Minibinder design against the phosphatase KdsC

A leucine sits midway along an accessible strand of the target, with an aspartate near either end of that strand and a lysine-bearing helix to each side. This site belongs to KdsC, a 3-deoxy-D-manno-octulosonate 8-phosphate phosphatase from unclassified Elusimicrobiota, and the starting design was a 71-residue minibinder. All structures and binding effects described here, however believable, were computed rather than measured.

Target sequence: MKKTIISKAKKVRLIATDVDGVLTDGSIIIRESGEEVKTWNVKDGLGLYLAKRSGDGIKFAWITGRKSRQVKERAKDMGIDILVQDCMKKRDAMETIIKKLKITPEEVIYIGDDLVDIPVFRYVGLSACPKDAPMEVKREATFIASCEGGKGILREVVELVLKSRGLWEKATRGYI

Starting binder: DDDDALDLAILLALIISSNDGDDGDNGSHATLYGDNEVEVTLSDGSEETYDLDDPEDRRRFRALRRRIARQ

In silico complex, binder last:
């Protein structure tokens, strides 16, 4: 991991992410009834728990262009601070979130997987994409995560931030 | 206007998240839809929806926000 990425990760106060193709593998199962189903990775759940346990006060936001009850229920289950759905202007939402948190773009890492995320990448101080993201997205992200979409990327980013700030041992005390 | 509505919705989400500790108040959440609609799930499981382009809903939302901010 490059020293510049670690240096930027130390500043992070907000971890923000798209949902589909990042927290999920981008698949949507459509049942015969028309119901859409998403699959989630449990590693991201423990990642959130460890971040809270660290006591660092890191906030979490999900920003998605879709509207889904499953996303609402998952965000509630994980204790996500800010959920924005049906959002076509992701950069505008990000600007508002940053203003309300009284932070700067340099204090944000954003995780996205597709072209609609690039305007946010260009706005925030640190960005990541999954390993299976399109090449156009990979060129714009600060770094490419080791995970594919839906395989624990949020957990990977939490680990980076906690380790960069010297909080990993506190967060994992009693486990390791 | 539209920026004001989004600002209010995001502020409420942050206030609810700040008050949702590990002490058993784990049912309170807010979700923003687009620029103007907020859905709040309260700790008792009830759900309230506010259209922040509607003046009456903006008044109700501000009253809820002030109540939650004092917790």
């Amino acid at each position: 991991m490059k020293k510049t990425i670690i240096s930027k990760a130390k500043k992070v106060r907000l971890i923000a992410t798209d949902v589909d193709g990042v927290l999920t593998d981008g698949s949507i199962i459509i049942r015969e009834s028309g119901e859409e189903v998403k699959t989630w990775n449990v590693k991201d759940g423990l990642g959130l728990y460890l971040a809270k346990r660290s006591g660092d006060g890191i906030k979490f936001a999900w920003i998605t262009g879709r509207k889904s009850r499953q996303v609402k229920e998952r965000a509630k289950d994980m204790g996500i601070d800010i959920l924005v759905q049906d959002c076509m202007k992701k950069r505008d939402a990000m600007e508002t979130i940053i203003k309300k948190l009284k932070i700067t773009p340099e204090e944000v890492i954003y995780i996205g997987d597709d072209l609609v995320d690039i305007p946010v990448f260009r706005y925030v101080g640190l960005s990541a994409c999954p390993k299976d993201a399109p090449m156009e997205v990979k060129r714009e992200a600060t770094f490419i995560a080791s995970c594919e979409g839906g395989k624990g990327i949020l957990r990977e980013v939490v680990e980076l931030v906690l380790k960069s700030r010297g909080l990993w041992e506190k967060a994992t005390r009693g486990y390791i | 206007d539209d920026d004001d509505a989004l600002d209010l919705a995001i502020l409420l989400a942050l206030i609810i998240s700040s008050n949702d500790g590990d002490d058993g108040d784990n049912g309170s959440h807010a979700t923003l839809y687009g620029d103007n609609e907020v859905e709040v799930t309260l700790s008792d499981g009830s759900e309230e929806t506010y259209d922040l382009d509607d003046p009456e809903d903006r008044r109700r939302f501000r009253a809820l926000r002030r109540r939650i901010a004092r917790q």

In the starting model, the binder's first strand paired with the target's through backbone hydrogen bonds, from L32 to L83 and Q85 and from G34 to Q85 and D86. The binder's first helix laid L6, I10 and L14 over a target surface formed by I82, T96, I97, K100 and L101. Binder D7 formed salt bridges with target K99 and K100, as did binder E39 and E47 with target K72. Each design added mutations to the baseline, meaning the best design up to that point.

The first design combined A13M, G21E and D35S, and against the starting binder it won on predicted affinity. In the binder's first helix, A13 had only grazed target D81, whereas methionine reached the hydrophobic I82 and L83. E21 added a salt bridge to target K59, though it also came near the like-charged D81. Loop position 35 had no lasting contact either way. Binder I10 picked up target I82, while D7 lost its bridge to K100. The added packing and new charge pair were both plausible contributors, and all three mutations were carried forward.

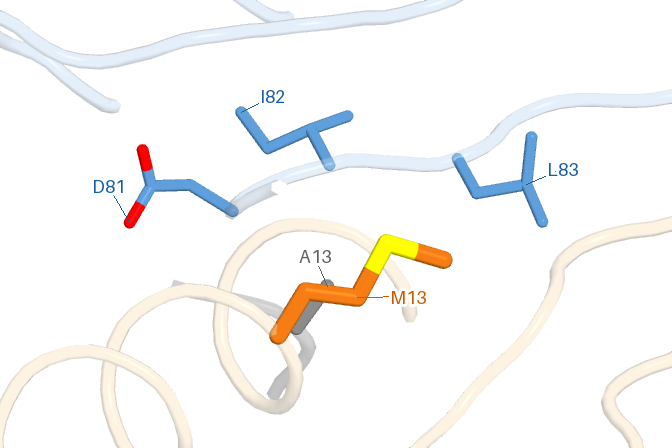
A13M beside target D81, I82 and L83, with the old side chain in gray, the new one in orange and target residues in blue. Throughout, dashed lines are the polar contacts of just the one model drawn; the text counts only contacts that most of the models share.

The E21R and A30S variant lost a great deal of predicted affinity. It could not be placed reliably on the target, so its contacts were unknown. Arginine would have turned the attraction to target K59 into repulsion, while serine put a polar group on the binder strand where A30 had brushed target L83. Either could have mattered, and neither was kept.

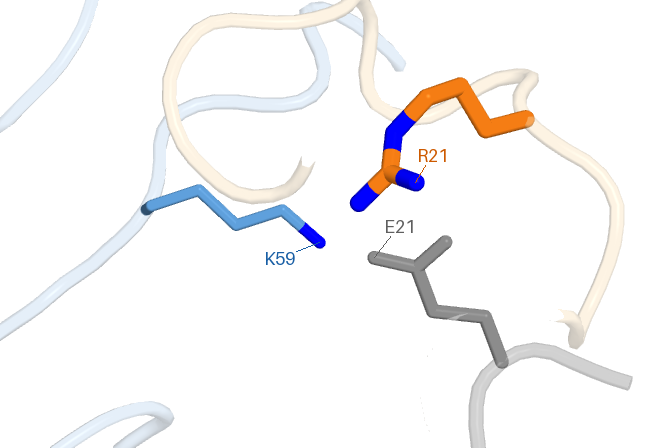
E21R near target K59, with the variant laid onto the earlier design's pose.

According to the structural model, D2P, M13L and A30T together sharply decreased binding. Again no dependable pose emerged. Proline removed the salt bridge from the binder's loop residue D2 to target K99, and threonine added bulk near target L83. Leucine kept position 13 hydrophobic but may have lacked methionine's reach toward target I82 and L83. The baseline stood.

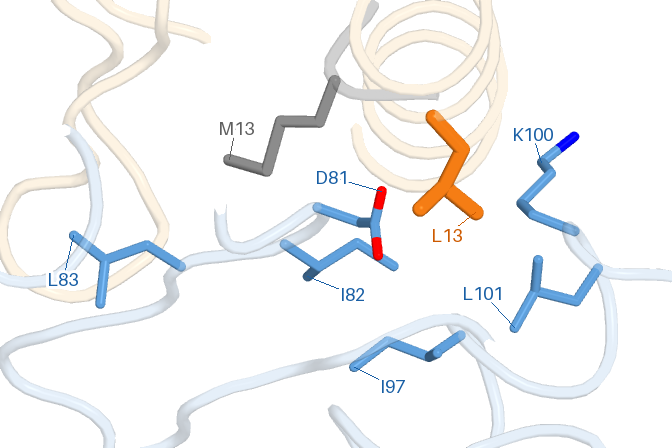
M13L with target D81, I82, L83, I97, K100 and L101, the variant laid onto the earlier design's pose.

Against the baseline, the D2W and D7S design roughly tied on predicted affinity. Both aspartates had formed salt bridges with target K99. Tryptophan found no stable contact, while serine still rested against target K100, which binder L11 now also touched. The K99 bridges therefore seemed dispensable in this setting, although the new contact may have compensated. The mutations were not adopted.

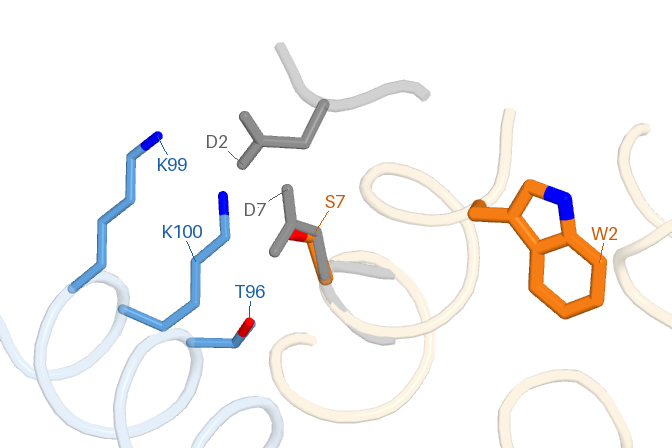
D7S and D2W with target T96, K99 and K100.

The design carrying M13R and E47R gave up much of its predicted affinity. Its binding position was too uncertain to interpret. Arginine at 13 put a charge where methionine had covered target I82 and L83, and arginine on the binder's third strand replaced a glutamate that had paired with target K72. Both looked ill suited to their surroundings, and both were dropped.

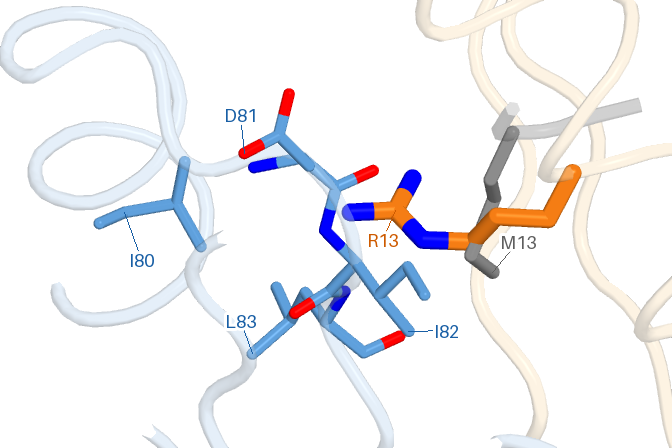
M13R with target I80, D81, I82 and L83.

In the model, M13E with L14I greatly decreased binding. No convincing complex was obtained. Glutamate would have faced hydrophobic target residues and the nearby acid D81. Isoleucine, which branches close to the backbone, may have fitted less well than L14 against target I82, K100 and L101. Every design that replaced M13 had fared badly, though always with other mutations present, and the baseline kept its methionine.

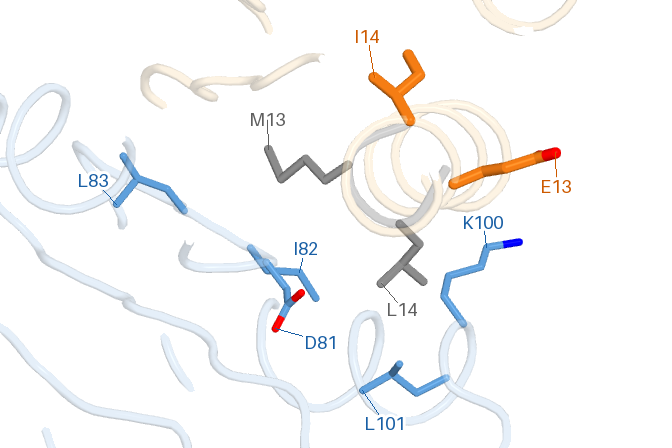
L14I and M13E with target D81, I82, L83, K100 and L101, the variant laid onto the earlier design's pose.

Against the baseline, L6E with Y33H lost heavily on predicted affinity. This design also lacked a trustworthy pose. Glutamate introduced a charge where the binder's helix had packed against target T96. On the binder's first strand, histidine offered a smaller ring than the tyrosine that had lain against target K67 and Q85. The loss of nonpolar surface was a possible cause, and the pair was discarded.

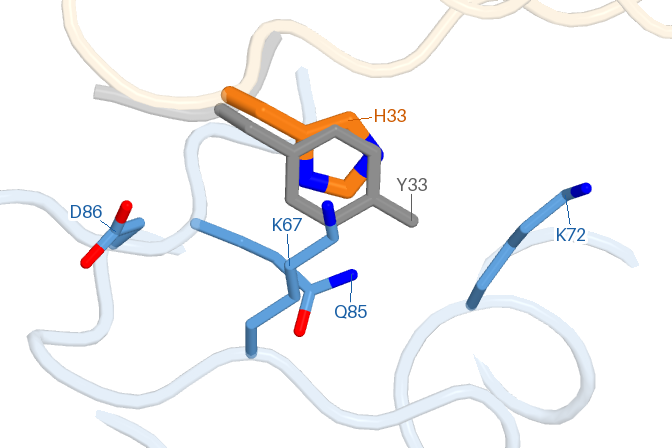
Y33H with target K67, K72, Q85 and D86.

The D2Q and Y33S variant lost predicted affinity. Glutamine gave up the salt bridge to target K99, and serine still touched target K67 but no longer packed against Q85. Binder E37 gained a bridge to K67, while the bridges from D7 to target K99 and from E47 to target K72 disappeared. Since D2 had been replaced earlier without evident cost, the missing tyrosine ring was the likelier explanation. The baseline was unchanged.

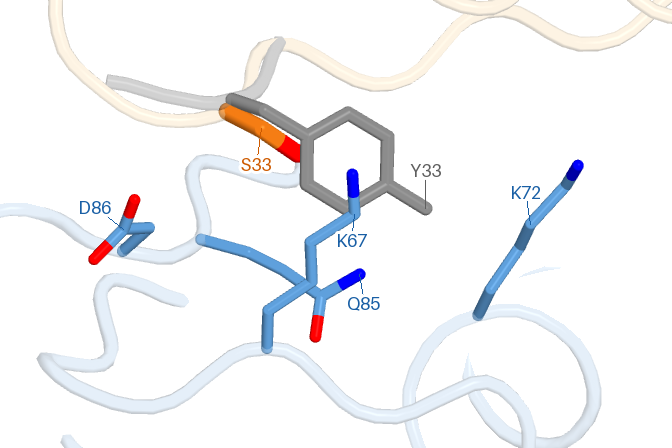
Y33S with target K67, K72, Q85 and D86.

According to the model, D7E and L32F together greatly increased binding. The longer glutamate kept the bridge to target K99 and the contact with K100, and also reached T96. Phenylalanine retained leucine's backbone hydrogen bonds to target L83 and Q85 and its packing on V84, perhaps filling that space more fully. Elsewhere, binder L6 gained target A93, L11 gained K100 and Y33 gained D86, while M13 lost L83 and L14 lost K100. These modest shifts did not fully explain so large a gain. This design became the baseline.

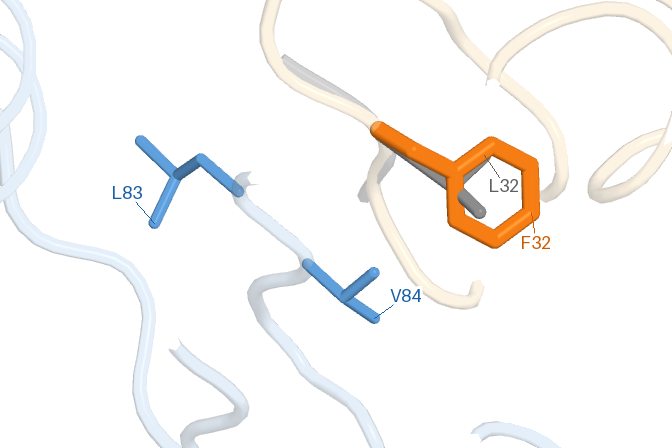
L32F with target L83 and V84.

Against that baseline, S17A with T41I about tied on predicted affinity. Alanine removed a hydrogen bond from the binder's helix to target D81 and only skimmed D81 and K59. On the second strand, isoleucine packed against target K76, which threonine had hardly reached. Either both changes were minor or they offset each other, and neither was retained.

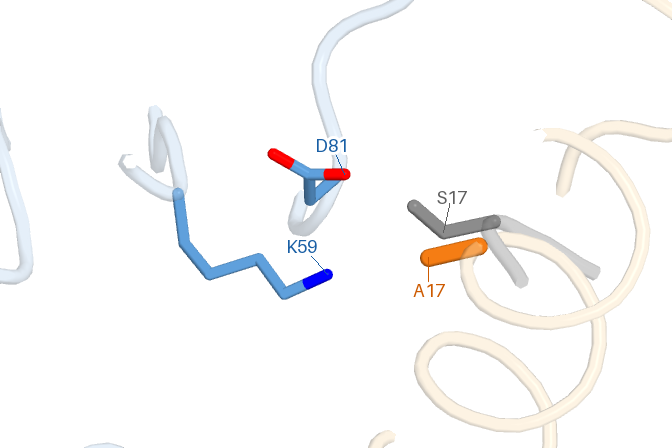
S17A with target K59 and D81.

The L11D and H29F variant gained predicted affinity. On the binder's helix, aspartate turned simple packing against target K100 into a salt bridge. On the first strand, phenylalanine kept histidine's contacts with target A75, K76 and L83 and added K72. A nonpolar ring probably suited this patch, since lysines offer long hydrocarbon stems beneath their charged tips. Binder E7 also packed against target K99, while Y33 lost D86. Both mutations entered the baseline.

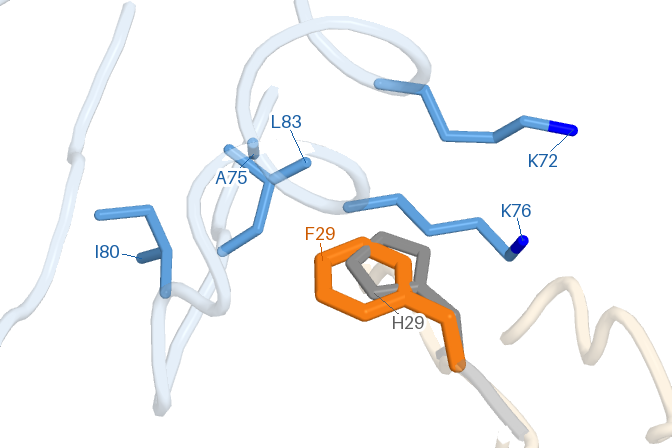
H29F with target K72, A75, K76, I80 and L83.

In the model, L14F, E37D and T41V together decreased binding. F14 kept target I82 and L101 and added K100, but binder I10 lost T96, hinting that the ring had nudged the helix. On the second strand, D37 lost a faint contact with target K67, and V41 only grazed K76. Binder F29 also lost target K72. Packing from F32 to target V84 and from Y33 to D86 returned, but the design was set aside.

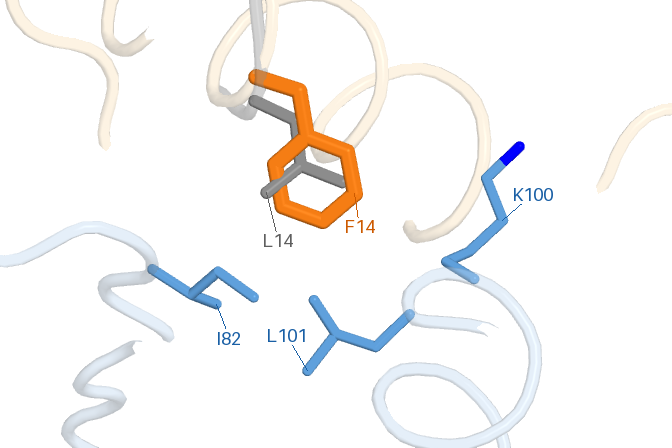
L14F with target I82, K100 and L101.

Against the baseline, I10V, T31Q and F32L lost by a wide margin on predicted affinity. The shorter valine kept target I82 and K100 but no longer reached T96 or I97. On the first strand, glutamine stayed against target L83, added K72 and traded packing on Q85 for a hydrogen bond. L32 preserved the backbone pairing, and binder E7 lost its packing on target K99. Thinner hydrophobic coverage was a reasonable explanation, and none of the three was kept.

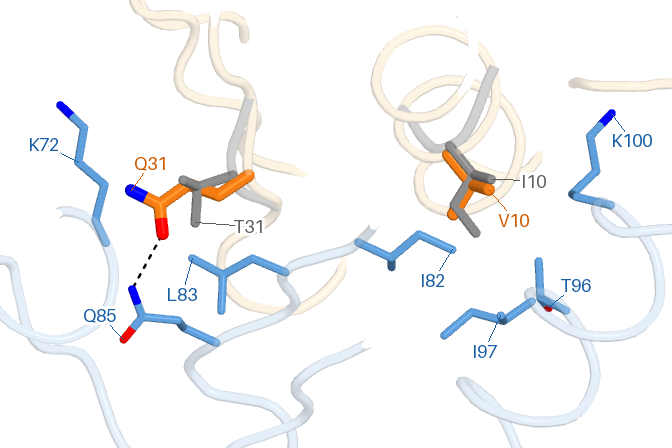
I10V and T31Q with target K72, I82, L83, Q85, T96, I97 and K100.

The D11Q and F32L variant lost predicted affinity. Glutamine touched target K100 but could not form the salt bridge, while leucine maintained the strand pairing and packed against target V84. Binder L14 gained target K100, and I10 lost I82. Both returns to L32 had accompanied losses, consistent with a preference for phenylalanine, although neither tested it alone. The baseline remained.

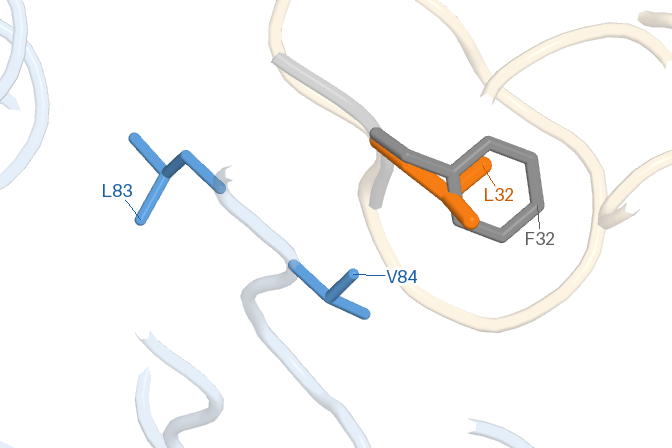
F32L with target L83 and V84.

According to the model, L6M with N26T increased binding. Leucine on the binder's helix had touched target A93 and T96. The longer, flexible methionine kept both and extended to V84 and I97, spanning the target's strand and helix. Binder Y33 also regained target D86. Loop position 26 made no persistent contact before or after, so methionine was the more probable source of the gain. Both mutations were kept.

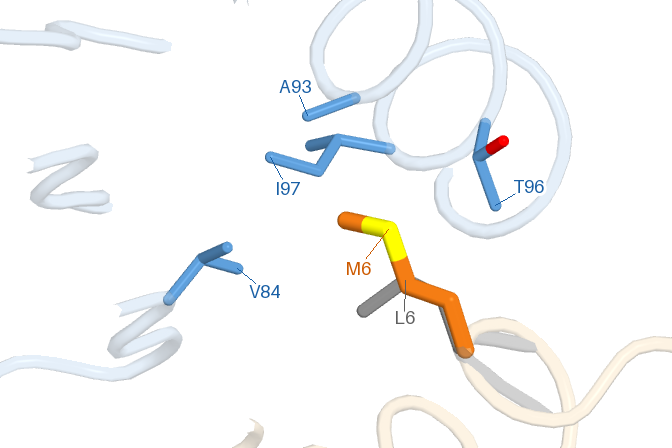
L6M with target V84, A93, T96 and I97.

That design was the best overall, with a confidently modelled interface and far stronger predicted binding than the start. It carried L6M, D7E, L11D, A13M, G21E, N26T, H29F, L32F and D35S.

Final binder: DDDDAMELAIDLMLIISSNDEDDGDTGSFATFYGSNEVEVTLSDGSEETYDLDDPEDRRRFRALRRRIARQ

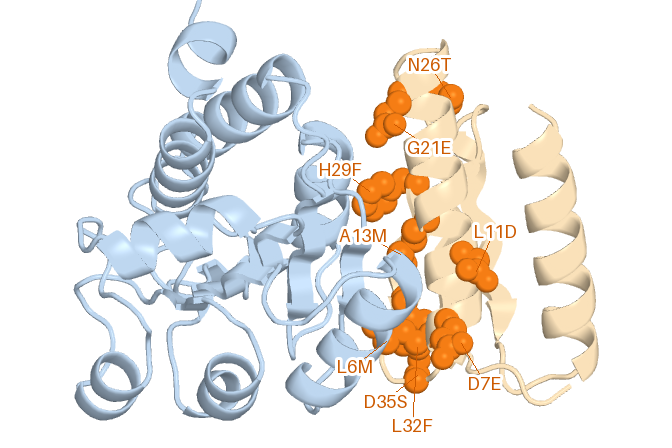
The final complex, with the target in pale blue, the binder in pale orange and side chains that differ from the start as orange spheres.

The predictions favored a binder that paired with the target's L83 to D86 segment through the backbone of positions 32 and 34 and covered the surface on both sides. On one side, helix residues M6, I10, M13 and L14 supplied hydrophobic packing across target I82, V84, A93, T96, I97 and L101. Along the binder's strand, aromatics were favored at 29, against target K72, A75, K76 and L83, at 32, near V84, and at 33, against K67 and Q85. Acids at binder positions 7, 11, 21, 39 and 47 matched the surrounding target lysines K99, K100, K59 and K72, although not every bridge appeared essential.

The predictions argued against arginine facing those lysines, charges at binder positions 6 or 13, smaller side chains at 10, 32 or 33, and replacing M13 or L14 even with other hydrophobic residues. Because every design changed several positions at once, these preferences remained inferences from combinations.